The target is catalase from Actinoplanes.

Target sequence: MITCVVHYTIDPSKIEAFERFAREWMRLVTAHGGIHHGYFLPAEGASDKAEALFSFESMAAYERYRTLFGVDAEFVAADRIREESGCVLRYDRTFMRPLLPNG

Starting binder sequence: GKRVDLRVDKIPDDDGKLFLLIRWRVTDTETGESYSVALLMSAIESKEELTEALRLDGFDPADATDEVVSAIRELGELVEALPVGSVEEATVRL

A model of the two together, with the target as the first chain:
Amino acid sequence: MITCVVHYTIDPSKIEAFERFAREWMRLVTAHGGIHHGYFLPAEGASDKAEALFSFESMAAYERYRTLFGVDAEFVAADRIREESGCVLRYDRTFMRPLLPNG
Amino acid sequence: GKRVDLRVDKIPDDDGKLFLLIRWRVTDTETGESYSVALLMSAIESKEELTEALRLDGFDPADATDEVVSAIRELGELVEALPVGSVEEATVRL
């Protein structure tokens, strides 16, 4: 199992658009064989940082999910929310081995 | 200007299938601010395929120059000729 970790810097004035993007992306990851662990939004502290974590059972499963970007109509529509609103200023992505409480 | 630090690792999945973990860190040398991205691919078959993968990830197109894409492909070719767990690195100035 492999976990994708995304660190976002967002425009705080566009948090509602970011939430719409995140809700669609969580649904699409789940629909395509992923386990989404959630988006974590600003509460106290920095107003412009968010985190997202999701996993696939294998690197091959992640690679298949990646082939849908720019091609699948639902992924394109979800990404358009991000692009048109400008809610994401930049992001960083890393891959991690999960260690989960239920094993 | 910007500095792009590149790293390519040859890593096994749980079933032993081999993947390239492509990591890129872009640092603005004036401000010290940086961002990093990681791509996970089973192979790099062409510069066009790699360029498209980077663009579909929503990277700043200005940072994904032909020089950067060529360097990643060269590192990938070097690593593919080496044992599992091998790492190759390079730096590109923009």

All structures and effects on binding described here are computed predictions, plausible but unmeasured.

Q: In the binder, strand residue Phe19 rests against the target's Met59, Ala60 and Glu63, and the backbone of loop residue Gly58 hydrogen-bonds to target Tyr91. Rank F19K+G58I against the starting sequence: which is predicted to bind more strongly?

A: The starting sequence, by far, so it remains the parent sequence, the one that receives the next mutations. The mutant has no reliable placement on the target. Putting a charge against Met59 may be costly, but either mutation could be responsible.

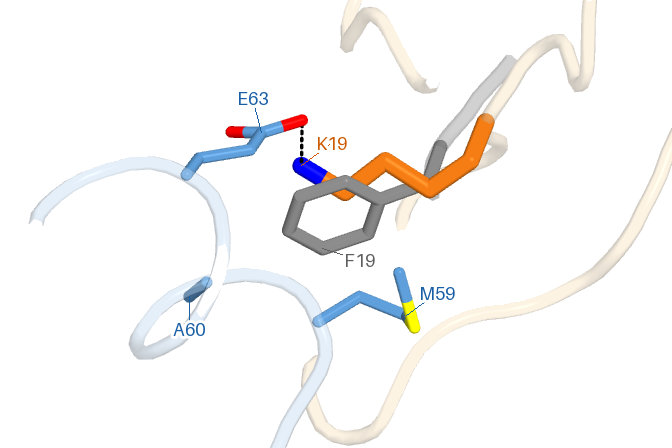
F19K beside target Met59, Ala60 and Glu63, with the old side chain gray, the new one orange and target residues blue. Dashes in these pictures mark polar contacts in a single prediction; some don't hold up in repeat predictions, and the text doesn't count them.

Q: Binder Asp13, on the first strand, touches target Ser58 and Met59 and hydrogen-bonds to the latter's backbone, next to the patch under binder Phe19. True or false: D13E+F19Y is expected to cost some binding.

A: True, predicted binding is lost. The mutant's position is uncertain. Both mutations are conservative, but an extra methylene or hydroxyl may be too much for a close fit.

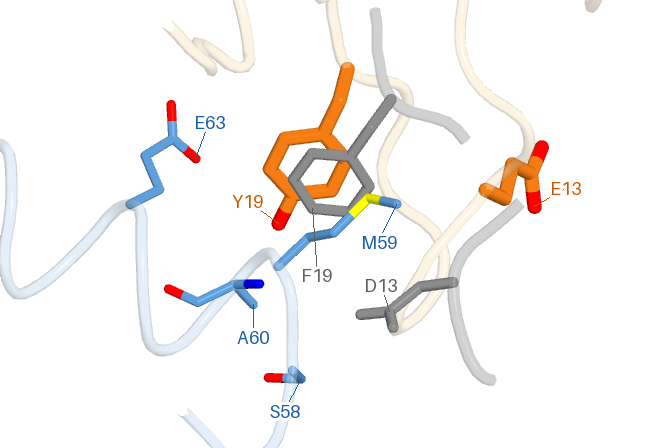
D13E+F19Y with target Ser58, Met59, Ala60 and Glu63.

Q: Neither Leu18, on the binder's second strand, nor Glu45, in a loop, keeps steady contact with the target. If we swap in L18V+E45R, does the binder hold on any differently?

A: Yes, it is predicted to hold on better, and this becomes the parent sequence. Arg45 forms a salt bridge with target Glu63, while Val18 makes no lasting contact. Binder Tyr35 now touches target Arg90 and binder Ser36 gains a hydrogen bond to target Asp92, though binder Ala38 loses its backbone-to-backbone bond with target Arg93. The new charge pairing is a plausible cause, but neither mutation is tested alone.

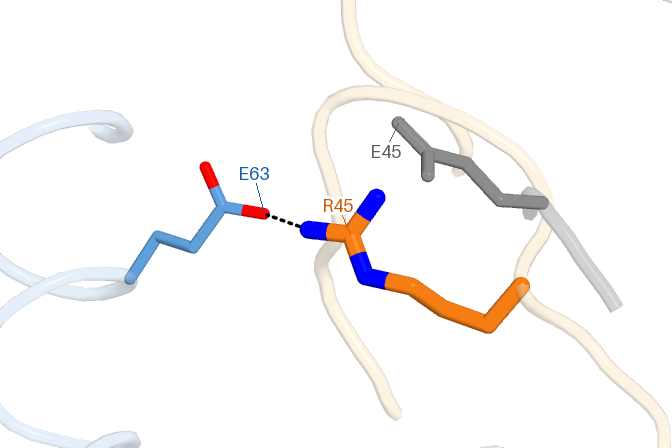
E45R with target Glu63.

Q: Binder Leu21, on the second strand, lies against target Phe95. Say what L21I does to the interaction.

A: It greatly loosens the predicted interaction, leaving no clear binding arrangement. Isoleucine is just as hydrophobic but branches closer to the backbone, so shape probably matters here.

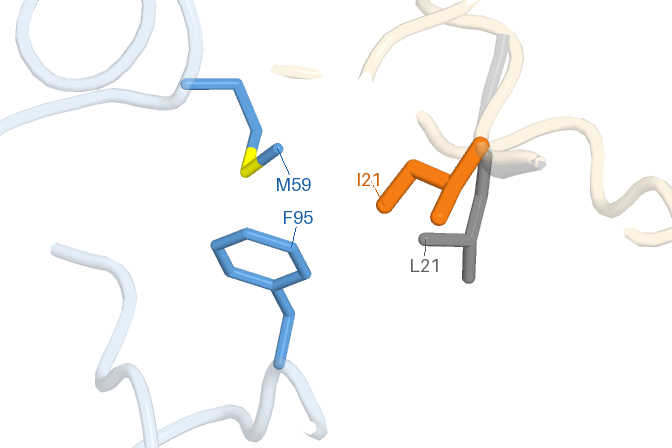
L21I with target Met59 and Phe95.

Q: Binder Phe19 now touches target Met59 and Ala60. Asp57, on the binder's first helix, forms salt bridges with target Arg66 and Arg93 and a backbone hydrogen bond to target Tyr91. Does F19W+D57E strengthen binding?

A: No, predicted binding gets much weaker, and the new contacts cannot be trusted. The larger ring may crowd its patch, or the longer acid may sit poorly between the arginines.

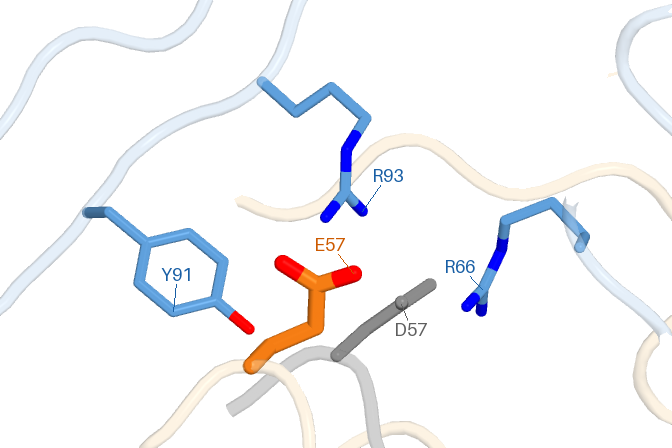
D57E laid onto the parent's pose, with target Arg66, Tyr91 and Arg93.

Q: F19I changes only the binder ring that covers target Met59 and Ala60. Rank it against the parent sequence: which should bind more strongly?

A: The parent is predicted to bind far more strongly. The mutant finds no convincing position, which suggests that hydrophobicity alone cannot replace phenylalanine's flat ring.

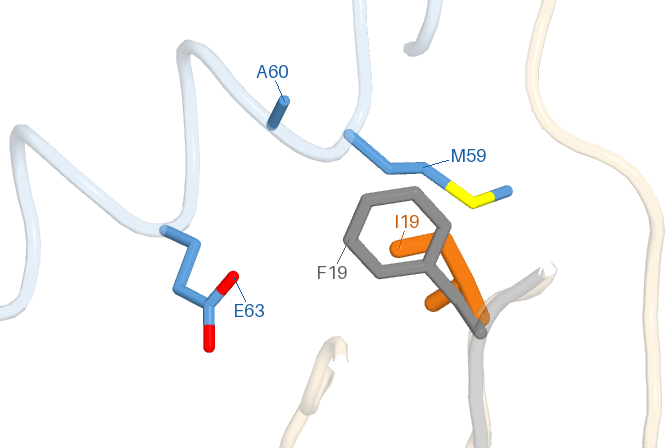
F19I with target Met59, Ala60 and Glu63.

Q: Binder Ala38, on the third strand, touches target Phe95 and bonds through its backbone to target Arg93, while binder Phe19 covers target Met59 and Ala60. True or false: F19Y+A38H would cost some binding.

A: True, and the predicted loss is large, with no dependable complex. Histidine may be too bulky, though tyrosine also appears in an earlier weakened mutant and could contribute.

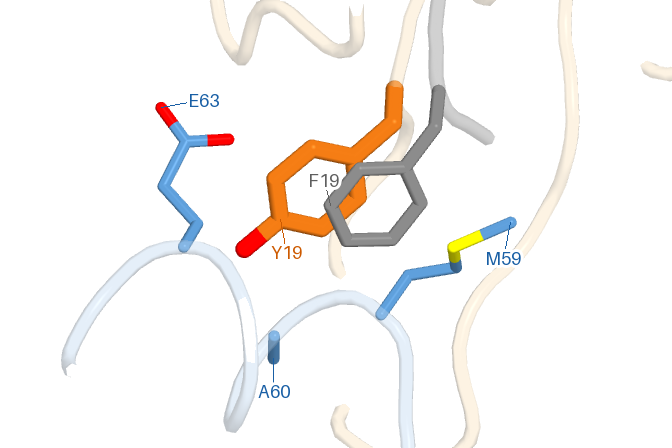
F19Y with target Met59, Ala60 and Glu63.

Q: Binder Met41, on the third strand, only grazes target Glu63. If we swap in M41E, does the binder hold on any differently?

A: Yes, it loses much of its predicted hold, and where it sits becomes unclear. The new acid might repel Glu63, or the binder may need methionine for its own packing.

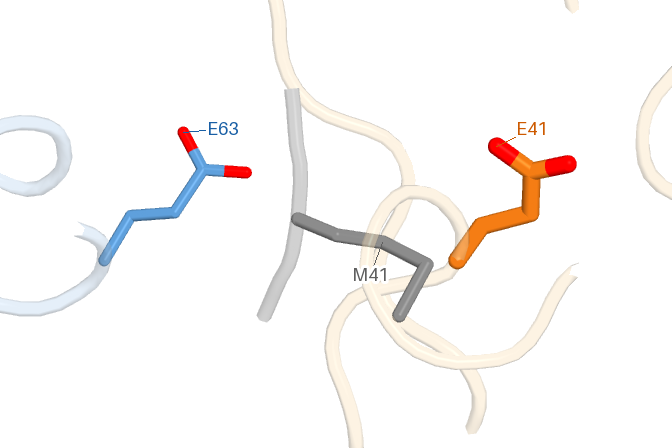
M41E laid onto the parent's pose, with target Glu63.

Q: Binder Ile11, on the first strand, presses against target Met59. Say what I11L does to the interaction.

A: It loosens the modelled interaction. Leu11 still touches Met59, but binder Asp13 loses its contacts with target Ser58 and Met59. Binder Asp14 instead meets Met59 and bonds to the target backbone there and at Ala60. The altered branching seems to shift this edge of the binder.

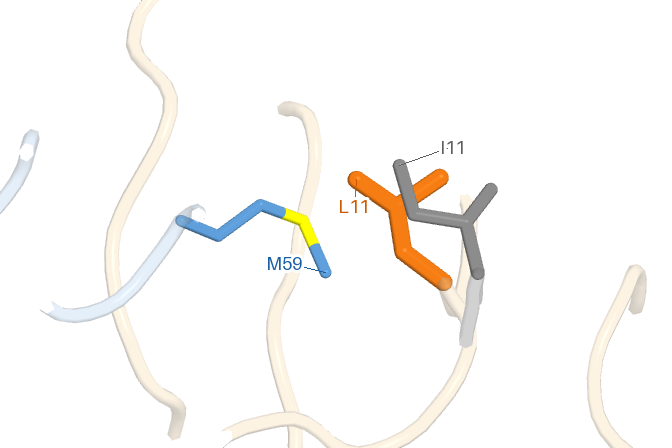
I11L with target Met59.

Q: Binder Gly58 offers only a backbone hydrogen bond to target Tyr91. Does G58N strengthen binding?

A: Yes, it strengthens predicted binding and joins the parent sequence. Asn58 hydrogen-bonds to target Arg82 and nestles against both Arg82 and Tyr91. A small polar side chain apparently reaches surface that glycine leaves unused.

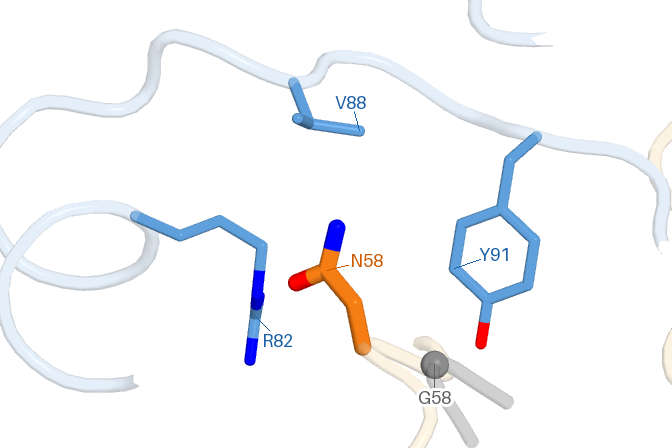
G58N with target Arg82, Val88 and Tyr91.

Q: Binder Asp13 touches target Met59 and bonds to its backbone, and binder Phe19 lies over target Met59 and Ala60. Rank D13V+F19T against the parent sequence: which should bind more strongly?

A: The parent, by a wide predicted margin. The mutant cannot be placed with confidence. Valine's side chain cannot hydrogen-bond and threonine covers less surface than a ring, so either could undermine the fit around Met59.

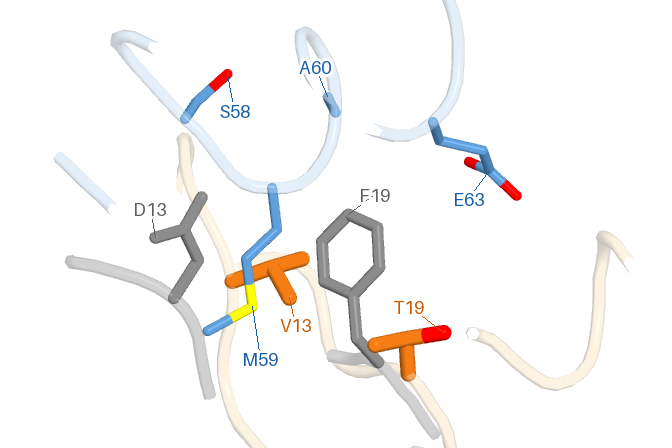
D13V+F19T laid onto the parent's pose, with target Ser58, Met59, Ala60 and Glu63.

Q: Binder Asp13 and its loop neighbour Asp14 hydrogen-bond to the target backbone at Met59 and Met1, respectively. True or false: D13H+D14L would cost some binding.

A: True, much of the predicted binding is lost, and no trustworthy arrangement emerges. Aspartates readily accept hydrogen bonds from backbone amides, so losing both may release this end of the binder.

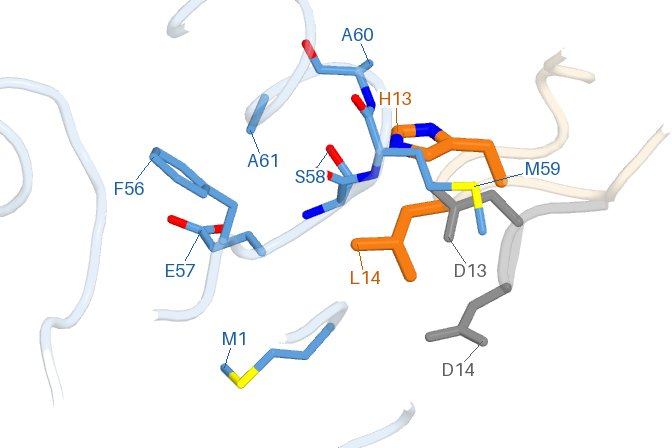
D13H+D14L laid onto the parent's pose, with target Met1 and Phe56 through Ala61.

Q: Binder Met41 still makes only glancing contact with target Glu63. If we swap in M41R, does the binder hold on any differently?

A: Yes, its predicted hold weakens. Arg41 hardly engages Glu63 despite its opposite charge, and binder Asn58 stops packing against target Arg82. With both charges disfavored, methionine may be supporting the binder's fold, though the contacts do not establish this.

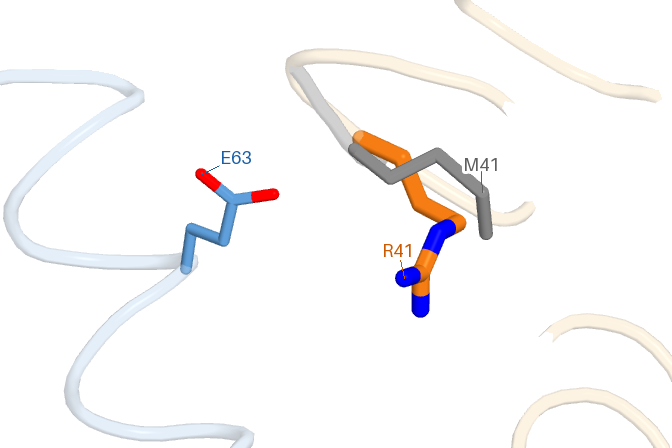
M41R with target Glu63.

Q: Binder Asp13 sits against target Met59 and bonds to its backbone. Say what D13N does to the interaction.

A: It sharply loosens the predicted interaction, leaving the binder's position unresolved. Asparagine is nearly the same size but neutral, which points to a need for the carboxylate itself.

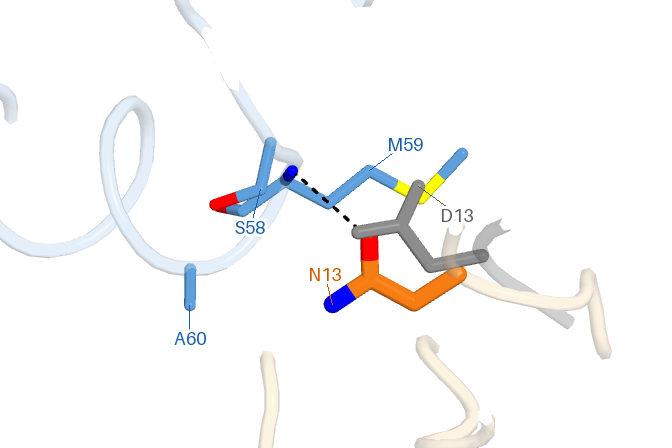
D13N with target Ser58, Met59 and Ala60.

Q: Binder Asp14 hydrogen-bonds from its loop to the backbone of target Met1. Does D14Y strengthen binding?

A: No, computed binding gets far weaker. Tyr14 keeps a bond to that backbone and even adds packing against Met1, so the contacts do not explain the loss. Aspartate's charge or small size may suit the loop.

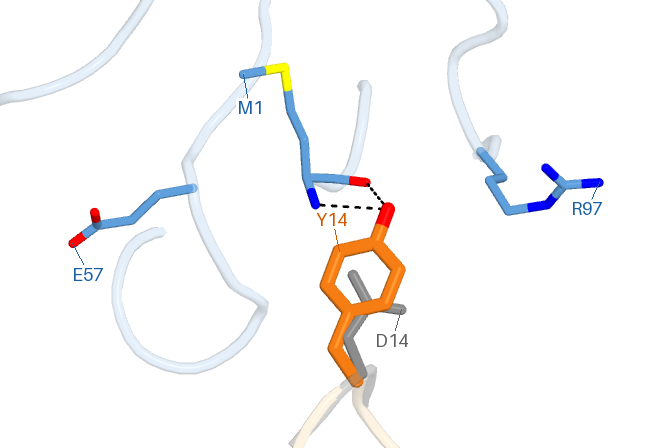
D14Y with target Met1, Glu57 and Arg97.

Q: Binder Phe19 covers target Met59 and Ala60, while binder Leu39, on the third strand, just brushes target Arg66 and Arg93. Rank F19L+L39V against the parent sequence: which should bind more strongly?

A: The parent is predicted to be far stronger, and the mutant has no well-defined placement. Loss of the ring would fit the F19I result, although Val39 could also disturb the binder's packing.

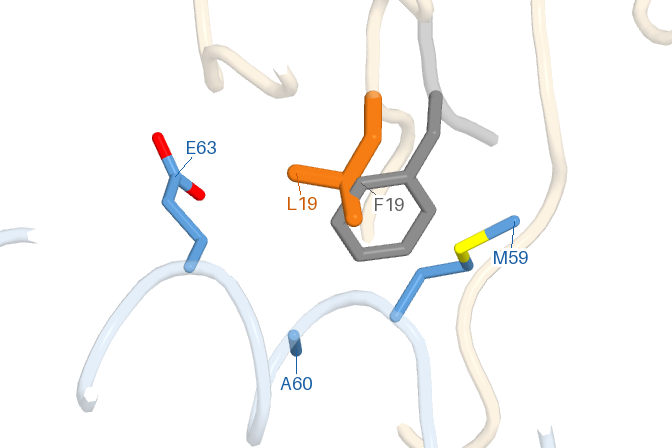
F19L with target Met59, Ala60 and Glu63.

Q: Binder Val37, on the third strand, scarcely reaches target Arg93. True or false: V37N would cost some binding.

A: False; it gains predicted binding and joins the parent sequence. Asn37 lies against target Asp92 and hydrogen-bonds to the backbone of Arg93. On the binder's helix, Ala53 gains a backbone bond to target Arg66, and Leu56 gains one to target Tyr91 and touches target Gly70. Hydrogen bonds from binder Ser36, Asp57 and Asn58 to target Asp92, Tyr91 and Arg82, respectively, are lost. An amide probably suits the target strand's polar backbone better than valine does.

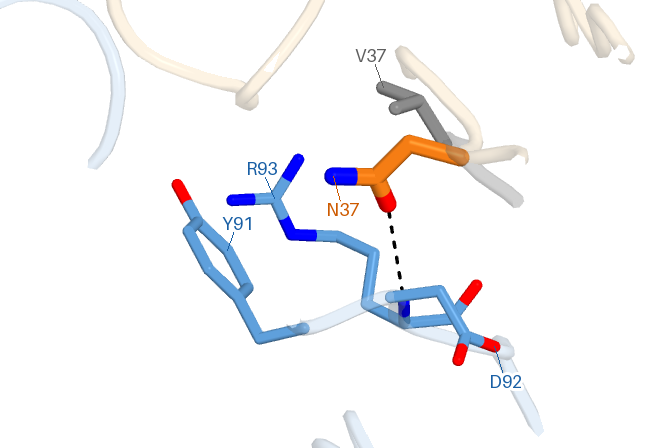
V37N with target Tyr91, Asp92 and Arg93.

Q: Binder Ala38 bonds through its backbone to target Arg93, and binder Asp57 forms salt bridges with target Arg66 and Arg93. If we swap in A38I+D57N, does the binder hold on any differently?

A: Yes, its predicted hold is much weaker. Ile38 keeps the backbone bond and adds packing against target Arg93, Thr94 and Phe95, while Asn57 makes only hydrogen bonds to the arginines. A backbone bond to Arg66 passes from binder Ala53 to Leu56. The lost salt bridges may outweigh the added packing, but isoleucine's bulk could also hurt.

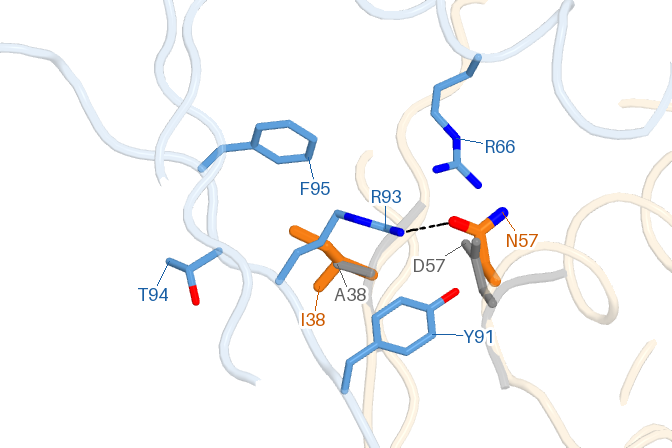
A38I+D57N with target Arg66, Tyr91, Arg93, Thr94 and Phe95.

The best design overall carries L18V+V37N+E45R+G58N. It is predicted to bind far better than the starting binder, with a confidently modelled interface.

Final binder sequence: GKRVDLRVDKIPDDDGKVFLLIRWRVTDTETGESYSNALLMSAIRSKEELTEALRLDNFDPADATDEVVSAIRELGELVEALPVGSVEEATVRL

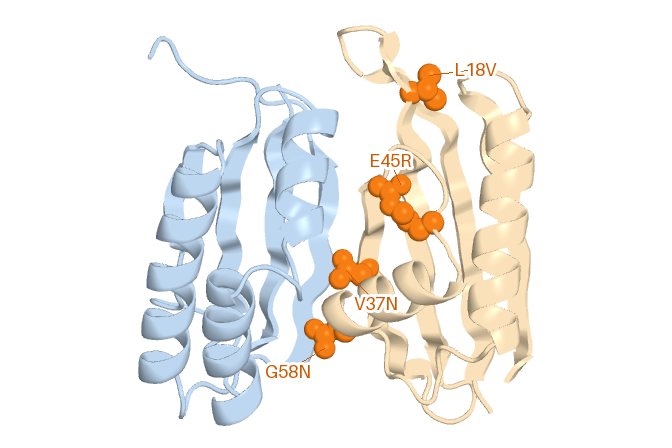
The whole final complex, with the target pale blue, the binder pale orange and side chains that differ from the start as orange spheres.

The predictions favor a closely fitted hydrophobic patch, with binder Ile11, Phe19 and Leu40 around target Met59, and binder Leu21 and Leu40 against target Phe95. Shape appears to matter, since even exchanging leucine and isoleucine at binder position 11 or 21 is unfavorable, and every mutant lacking Phe19 fares worse. Beside this patch, they favor aspartates at binder positions 13 and 14, bonding to the target backbone.

Elsewhere they favor complementary charges, with binder Asp57 facing target Arg66 and Arg93, and binder Arg45 facing target Glu63, although neither position is tested alone. They also favor asparagine at binder positions 37 and 58, along the target strand from Tyr91 to Arg93. All the predicted gains come where the original side chain offers the target little or nothing. The changes to avoid are reshaping the hydrophobic patch, replacing the interface aspartates, putting a charge at binder position 41 and, less certainly, enlarging binder Ala38.